Sequence changes in a minibinder against an Asp23/Gls24 family protein

The target was an Asp23/Gls24 family envelope stress response protein from Oscillospiraceae.

Target sequence: MIKIKNHLGTIGISTGYLRQLISNTAENCFGVAGLNVYGAKQGVNAMLKRQNTTKGVIISQDGDELVVDLHITVTYGVNVGAIVDSIIHKVNYVLTNEAGITVKSVNVYVDEMTD

Starting binder: DNPYDEGYATVTVYYYPDGDEKKEPKSVTFTAPAFDFKLIMERAEEVVEEIKKEEGPNQKFVVIIKANN

Modelled complex:
Amino acid sequence: MIKIKNHLGTIGISTGYLRQLISNTAENCFGVAGLNVYGAKQGVNAMLKRQNTTKGVIISQDGDELVVDLHITVTYGVNVGAIVDSIIHKVNYVLTNEAGITVKSVNVYVDEMTD
Amino acid sequence: DNPYDEGYATVTVYYYPDGDEKKEPKSVTFTAPAFDFKLIMERAEEVVEEIKKEEGPNQKFVVIIKANN
Repeated sequence: MIKIKNHLGTIGISTGYLRQLISNTAENCFGVAGLNVYGAKQGVNAMLKRQNTTKGVIISQDGDELVVDLHITVTYGVNVGAIVDSIIHKVNYVLTNEAGITVKSVNVYVDEMTD
Repeated sequence: DNPYDEGYATVTVYYYPDGDEKKEPKSVTFTAPAFDFKLIMERAEEVVEEIKKEEGPNQKFVVIIKANN
């Protein structure tokens, strides 16, 4: 449970909710094909809507600051540096500007490349 | 498709009468699109203001946001 304070009082945000929010944000970045898309594109899993493994959204706190570690899959032939920068910028924006969460860092690891 | 299955959050607004955290809190629960955090907070604020109007201004609030899964 991540806790923040604002004008409403104490806001408790479940880690599960934050993982979904961050995962959705990263998947919507242009050029990101790979979080859960490779398995879904191969067929049956897209129709069954199973709990796809996100490619590792790890959330931790350093005091009042959030640390986000992202493990992604990208497609061959994309500009990996540009994709990583876009993810970092958009995740920071959603967390700070929309959620009001203080973010220490967003770290992106490209674990895998896929066709 | 079921709008509460995925992509929705469950939001519970707890309030402690007179700010007394030793008492059992009351609560109001609603659902909202999970990926629209601004909307979630806006609706939570509406709920908080309605509780203040009905129960008085001396409440302590805790808002809990959870995924529906």

All structures and outcomes below were predicted by a structural model and, though plausible, have not been checked by experiment.

The first candidate combined E6P, V63I and K66E, and came out ahead of the starting binder in the prediction. On the binder's third strand, I63 kept valine's backbone hydrogen bonds to target T10 and G12 and its contact with I11, while also reaching L8. Binder E66 settled against target S14, which lysine had only grazed, and loop position 6 made no lasting contact. A fuller hydrophobic fit at 63 may have helped, though no change was tested alone. All three were carried forward in the running best.

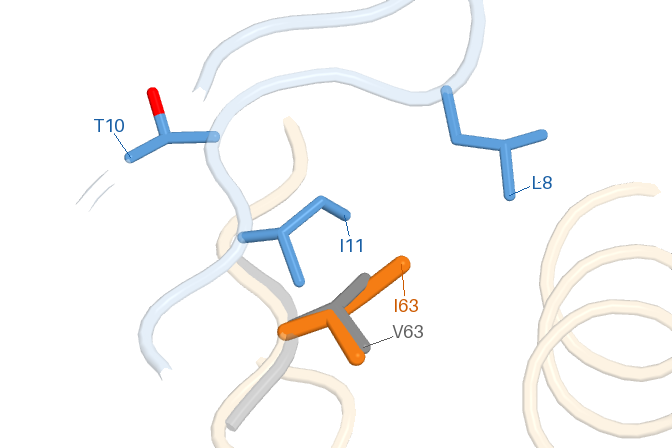
V63I, with the old side chain in gray, the new one in orange, and target L8, T10 and I11 in blue. Here and below, any dashes link polar atoms that lie close in one sampled model; the text counts only contacts that most of the models share.

Together, F37L, K38E, E45P and I63V were predicted to be harmful. In the binder's helix, L37 gained target L21 but lost I13, and E38 put a negative charge beside target E98, where lysine had rested. P45 still touched target L8, although proline tends to disrupt helices, while V63 gave up contact with target L8 and I11. Any of these could have contributed.

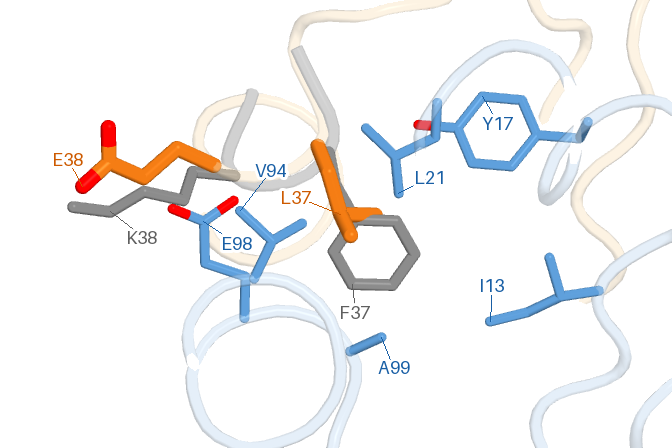
F37L and K38E with target I13, Y17, L21 and E98.

G7N with K22S left the prediction about level with the running best. Neither loop position had a lasting contact with the target before or after, and the changes were not kept.

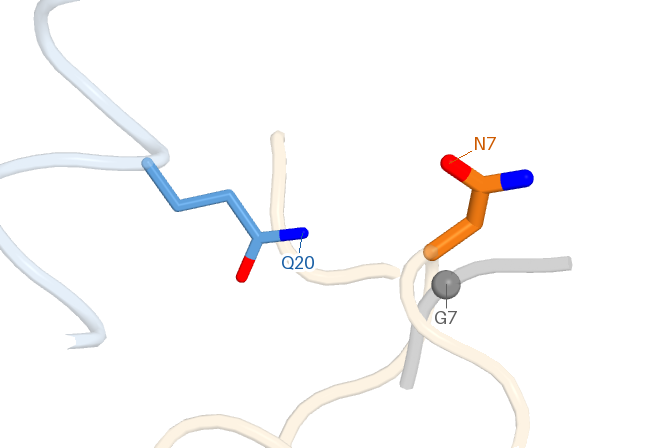
G7N with target Q20.

A candidate carrying S27P, F35D, E66S and A67L came out behind. Binder F35 had lain against target Q20 and N24, whereas aspartate only brushed L21 and N24. S66 loosened the contact with target S14, while L67 extended from target Y17 to G16 and Q20, and the backbone of binder P6 gained a hydrogen bond to Q20. The losses may have outweighed these additions, or proline may have strained the binder's second strand, away from the interface.

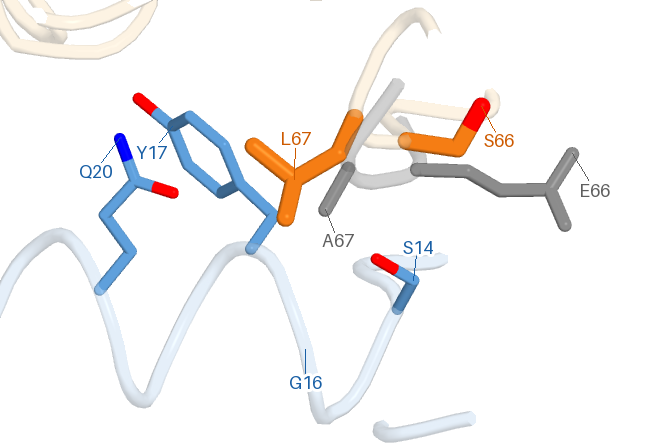
A67L and E66S with target S14, G16, Y17 and Q20.

The combination of F37W, E45T, V62H and I64L was predicted to be harmful. W37 kept phenylalanine's contacts and added a hydrogen bond to the backbone of target E98. L64 lay closer against target M1 and G12, while positions 45 and 62 kept their partners. Elsewhere, binder M41 and I65 gained hydrophobic contacts, but E66 lost target S14. With more gained than lost, the contacts did not readily explain the result.

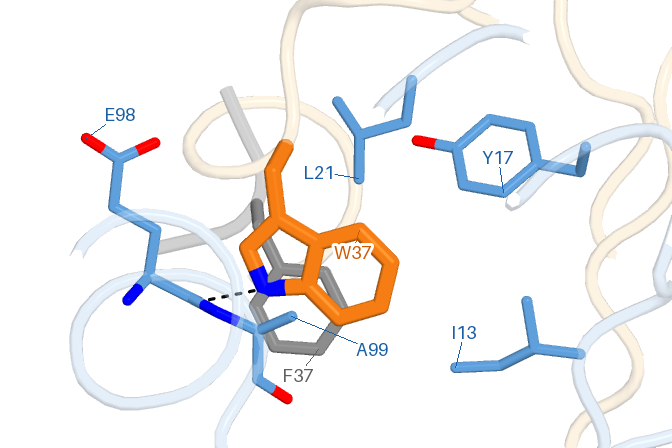
F37W with target I13, Y17, L21, E98 and A99.

F35N, F37Y, E45K and I63L put the next candidate behind the running best. N35 made only glancing contacts where phenylalanine had rested on target Q20 and N24. Y37 added target L21, and K45 stayed against target L8. L63 kept the backbone pairing but lost L8, which suggested that side-chain shape mattered there as well as size, though its effect was not isolated.

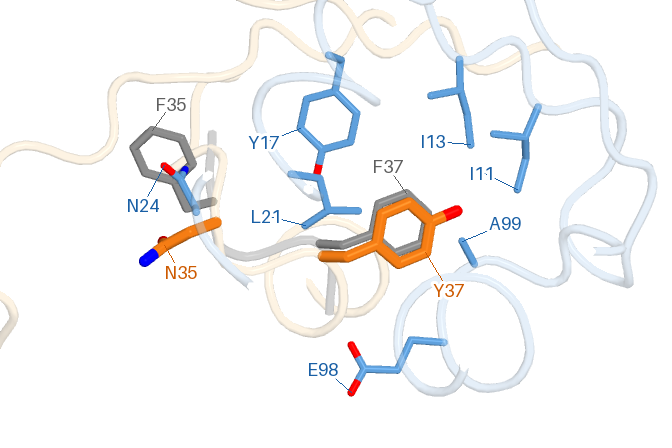
F37Y and F35N with target I13, Y17, L21, N24 and E98.

Pairing E66Q with A67V was predicted to be harmful. On the binder's third strand, glutamine only grazed target S14, where glutamate had sat firmly, and valine added target G16 to alanine's contact with Y17. As with E66S and A67L, a looser contact at 66 came with more bulk at 67, so the two possible costs could not be separated.

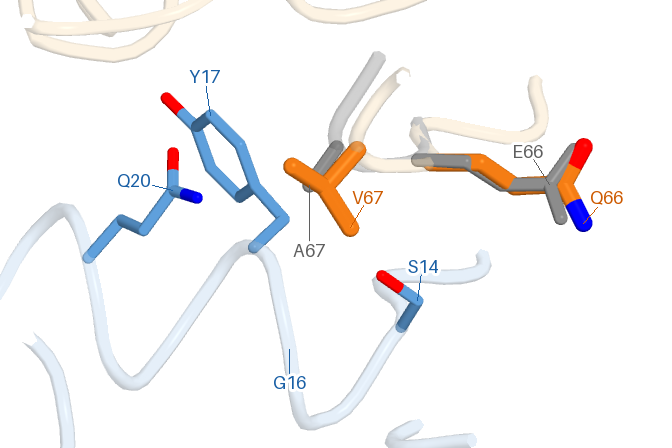
A67V and E66Q with target S14, G16, Y17 and Q20.

D1S, G7N, F35E and E50R were together predicted to be helpful. E35 only skimmed target L21 and N24, giving up phenylalanine's closer contacts, but binder A34 now rested against target Q20 and N7 lightly touched it. Positions 1 and 50 stayed off the interface. The contacts offered no clear reason for the gain, but the ring at 35 was evidently dispensable, so its removal need not have caused the earlier setbacks. This candidate became the running best, with all four changes kept.

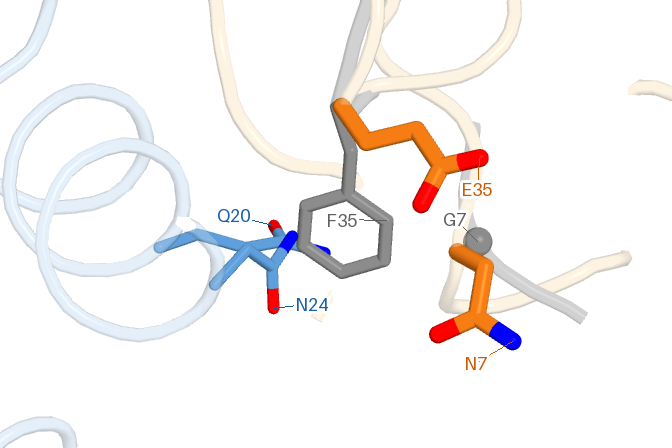
F35E and G7N with target Q20 and N24.

With A9K and E45Y, the binder came out far behind in the prediction. E45 had hydrogen-bonded to target H7 in the running best. Tyrosine kept the contact with target L8 but bonded to the backbone of A99 instead, and the binder shifted on the target. K9 still touched target Y17, but binder A34 and I40 lost it, while F37 reached target V94 and M41 reached E98 and A99. Either larger side chain might have driven this move, whose new contacts apparently did not repay the losses around Y17.

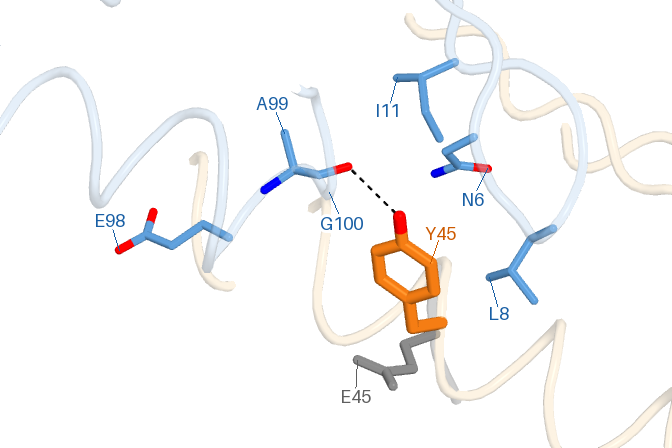
E45Y, with the old binder laid onto the new pose, and target N6, L8, I11, E98 and A99.

F61M with I65R was predicted to be very harmful, and the binder could no longer be placed reliably on the target. Both positions had belonged to the strand pairing: F61 made backbone hydrogen bonds with target T10, and I65 with G12 and S14. The I65 side chain had also lain against target Y17. Burying a long, charged arginine there was a plausible cause, although F61M may have contributed.

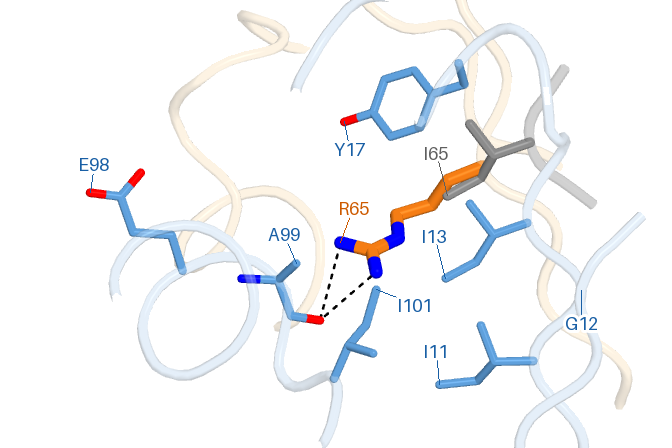
I65R with target I11, G12, I13 and Y17.

The candidate with I40L, M41V and I65K fell far behind, leaving no dependable model of the complex. In the running best, binder I40 and I65 had both touched target Y17, and M41 had touched target I11. Lysine again brought charge into this hydrophobic cluster, while the two helix changes may have disturbed its fit.

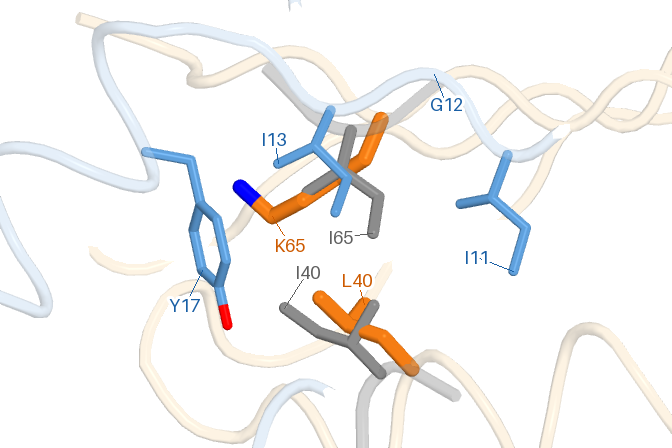
I65K and I40L with target I11, G12, I13 and Y17.

F37W, E45M, I63E and N69L were predicted to do great harm, and the binder's placement became uncertain. The changes replaced the phenylalanine among target I13, Y17 and L21, the glutamate bonded to target H7, and an asparagine that had only grazed Q20. I63E was a natural suspect, since a carboxylate is poorly suited to the nonpolar target L8 and I11, but there were no reliable new contacts to confirm this.

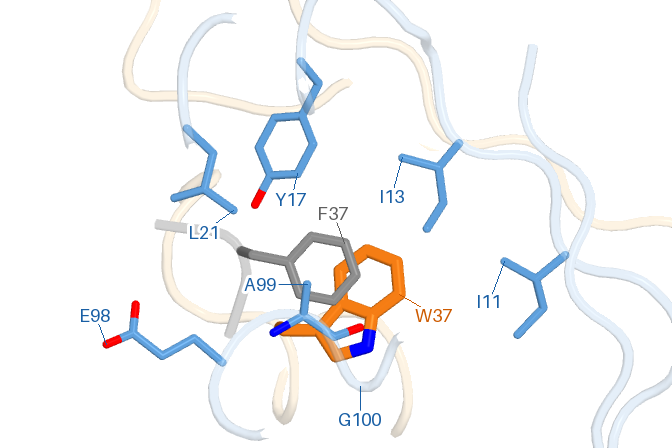
F37W with target I11, I13, Y17, L21, E98 and A99.

S1D and Y8G were predicted to be harmless but brought no gain. Position 1 remained away from the target. On the binder's first strand, G8 brushed target Q20, where tyrosine had made no lasting contact, and the backbone of binder N7 gained a hydrogen bond to Q20. The running best stayed as it was.

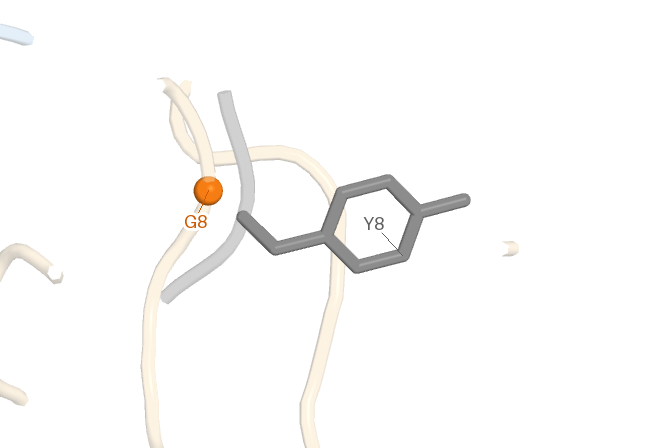
Y8G, with no target residue close enough to be drawn.

A candidate with A34M, E45K, A67I and N69D came out behind in the prediction. M34 kept its backbone hydrogen bond to target Y17 and added L21, I67 added target G16 and Q20, and binder E35 gained a hydrogen bond to target N24. However, K45 lost the bond to target H7, and D69 lost a faint contact with Q20. The missing bond or crowding by the larger side chains may have cancelled the benefit of covering more surface.

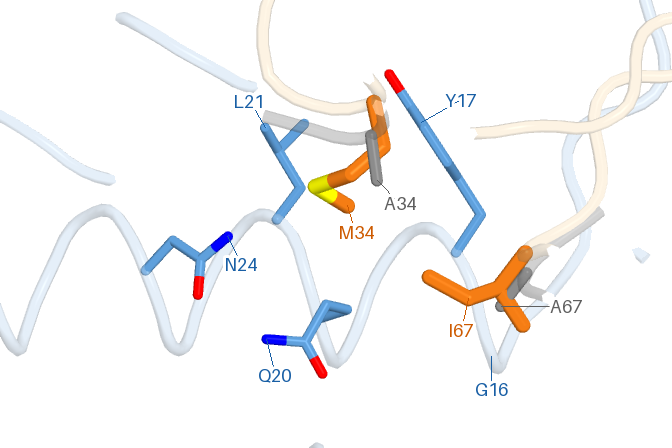
A34M and A67I with target G16, Y17, Q20, L21 and N24.

N7M, A9T and I64L were jointly predicted to be harmful. M7 still only grazed target Q20, T9 met target Y17 as alanine had, and L64 sat closer against target G12. Binder A67 gained contact with target G16 and a backbone hydrogen bond to S14, while A34 lost Q20. These mixed effects left the cause unclear, although branched threonine may have fitted less well beside Y17.

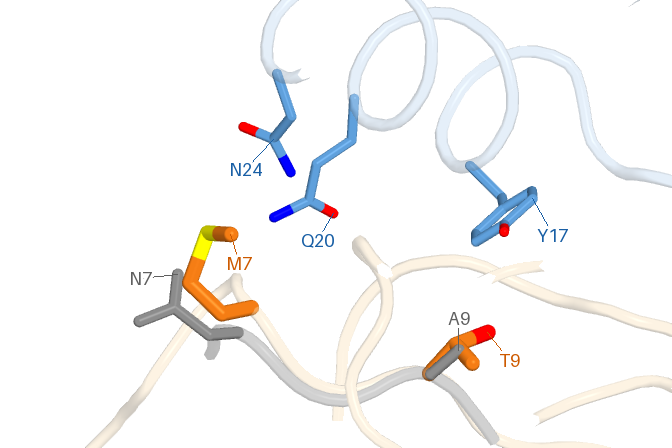
A9T and N7M with target Y17, Q20 and N24.

Y4D with Y8G came out ahead in the prediction, and both changes entered the running best. Loop position 4 made no lasting target contact as either residue, and G8 only brushed target Q20, so the contacts did not explain the gain. Y8G had been neutral alongside S1D, which hinted at a role for Y4D without isolating it.

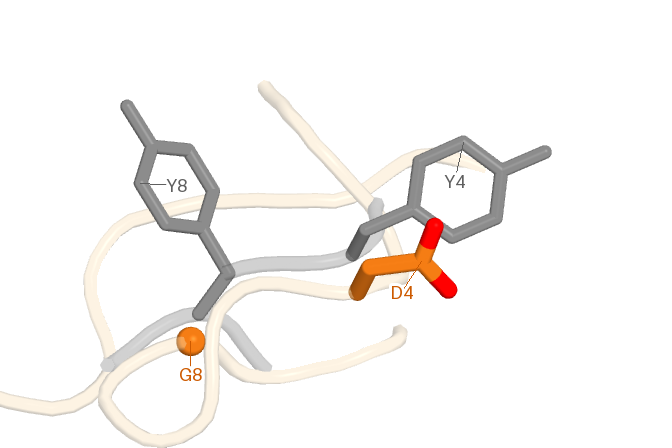
Y8G and Y4D, with no target residue close enough to be drawn.

The changes P6Y, F37L, K38R and F61N left the binder behind the running best. Leucine at 37 again failed to reach target I13, and R38 only skimmed target E98 despite keeping the positive charge. Position 6 still grazed target Q20, and N61 preserved the backbone pairing with target T10. The contacts therefore pointed to the two helix changes as the likelier causes.

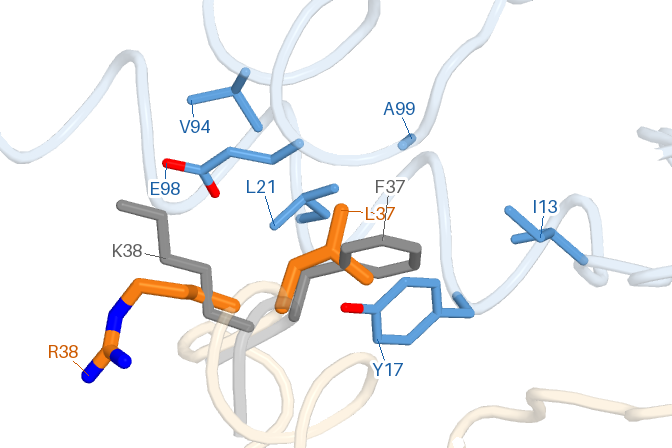
F37L and K38R with target I13, Y17, L21 and E98.

Combining M41L, F61Y, I65E and E66N was predicted to be very harmful, and no trustworthy arrangement of the complex emerged. Binder M41 had touched target I11, F61 had paired with T10, and E66 had rested on S14. I65 had joined the strand pairing to the cluster around target Y17. Charges of both signs at 65 had now accompanied a collapse, which suggested a need for a hydrophobic residue, although other changes were always present.

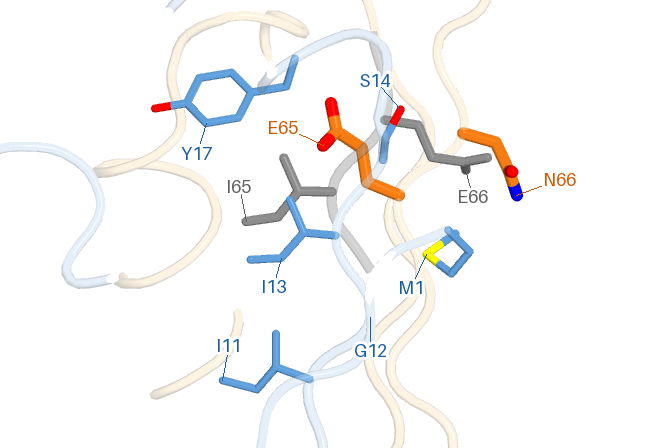
I65E and E66N with target I11, G12, I13, S14 and Y17.

The best design overall was the candidate that added Y4D and Y8G. It also carried D1S, E6P, G7N, F35E, E50R, V63I and K66E, and it came out far ahead of the starting binder, with a confidently predicted interface.

Final binder: SNPDDPNGATVTVYYYPDGDEKKEPKSVTFTAPAEDFKLIMERAEEVVERIKKEEGPNQKFVIIIEANN

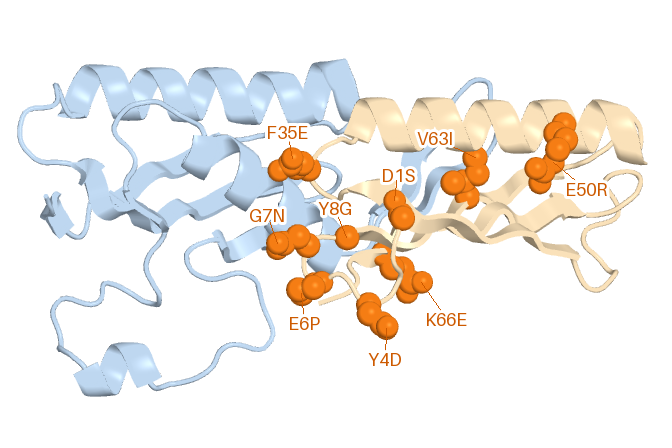
The whole final complex, with the target in pale blue, the binder in pale orange, and side chains that differ from the start as orange spheres.

Against this target, the predictions favored a binder strand whose positions 61, 63 and 65 paired through the backbone with target T10, G12 and S14. They favored isoleucine at 63, against target L8 and I11, and at 65, against Y17, with glutamate at 66 beside S14. On the binder's helix, the preferred set was phenylalanine at 37 among target I13, Y17, L21, E98 and A99, lysine at 38 beside E98, hydrophobic I40 and M41 against Y17 and I11, and glutamate at 45 bonded to H7. Small alanines at binder positions 9, 34 and 67 surrounded target Y17, while position 35 accepted glutamate in place of an aromatic ring.

The predictions argued most strongly against charge at binder positions 63 and 65, and against the pairing of A9K with E45Y. Candidates that enlarged those three alanines or replaced F37, K38, E45 or E66 also fell behind, often despite added contacts. Because the changes always came in groups, each preference for a single position remained an inference.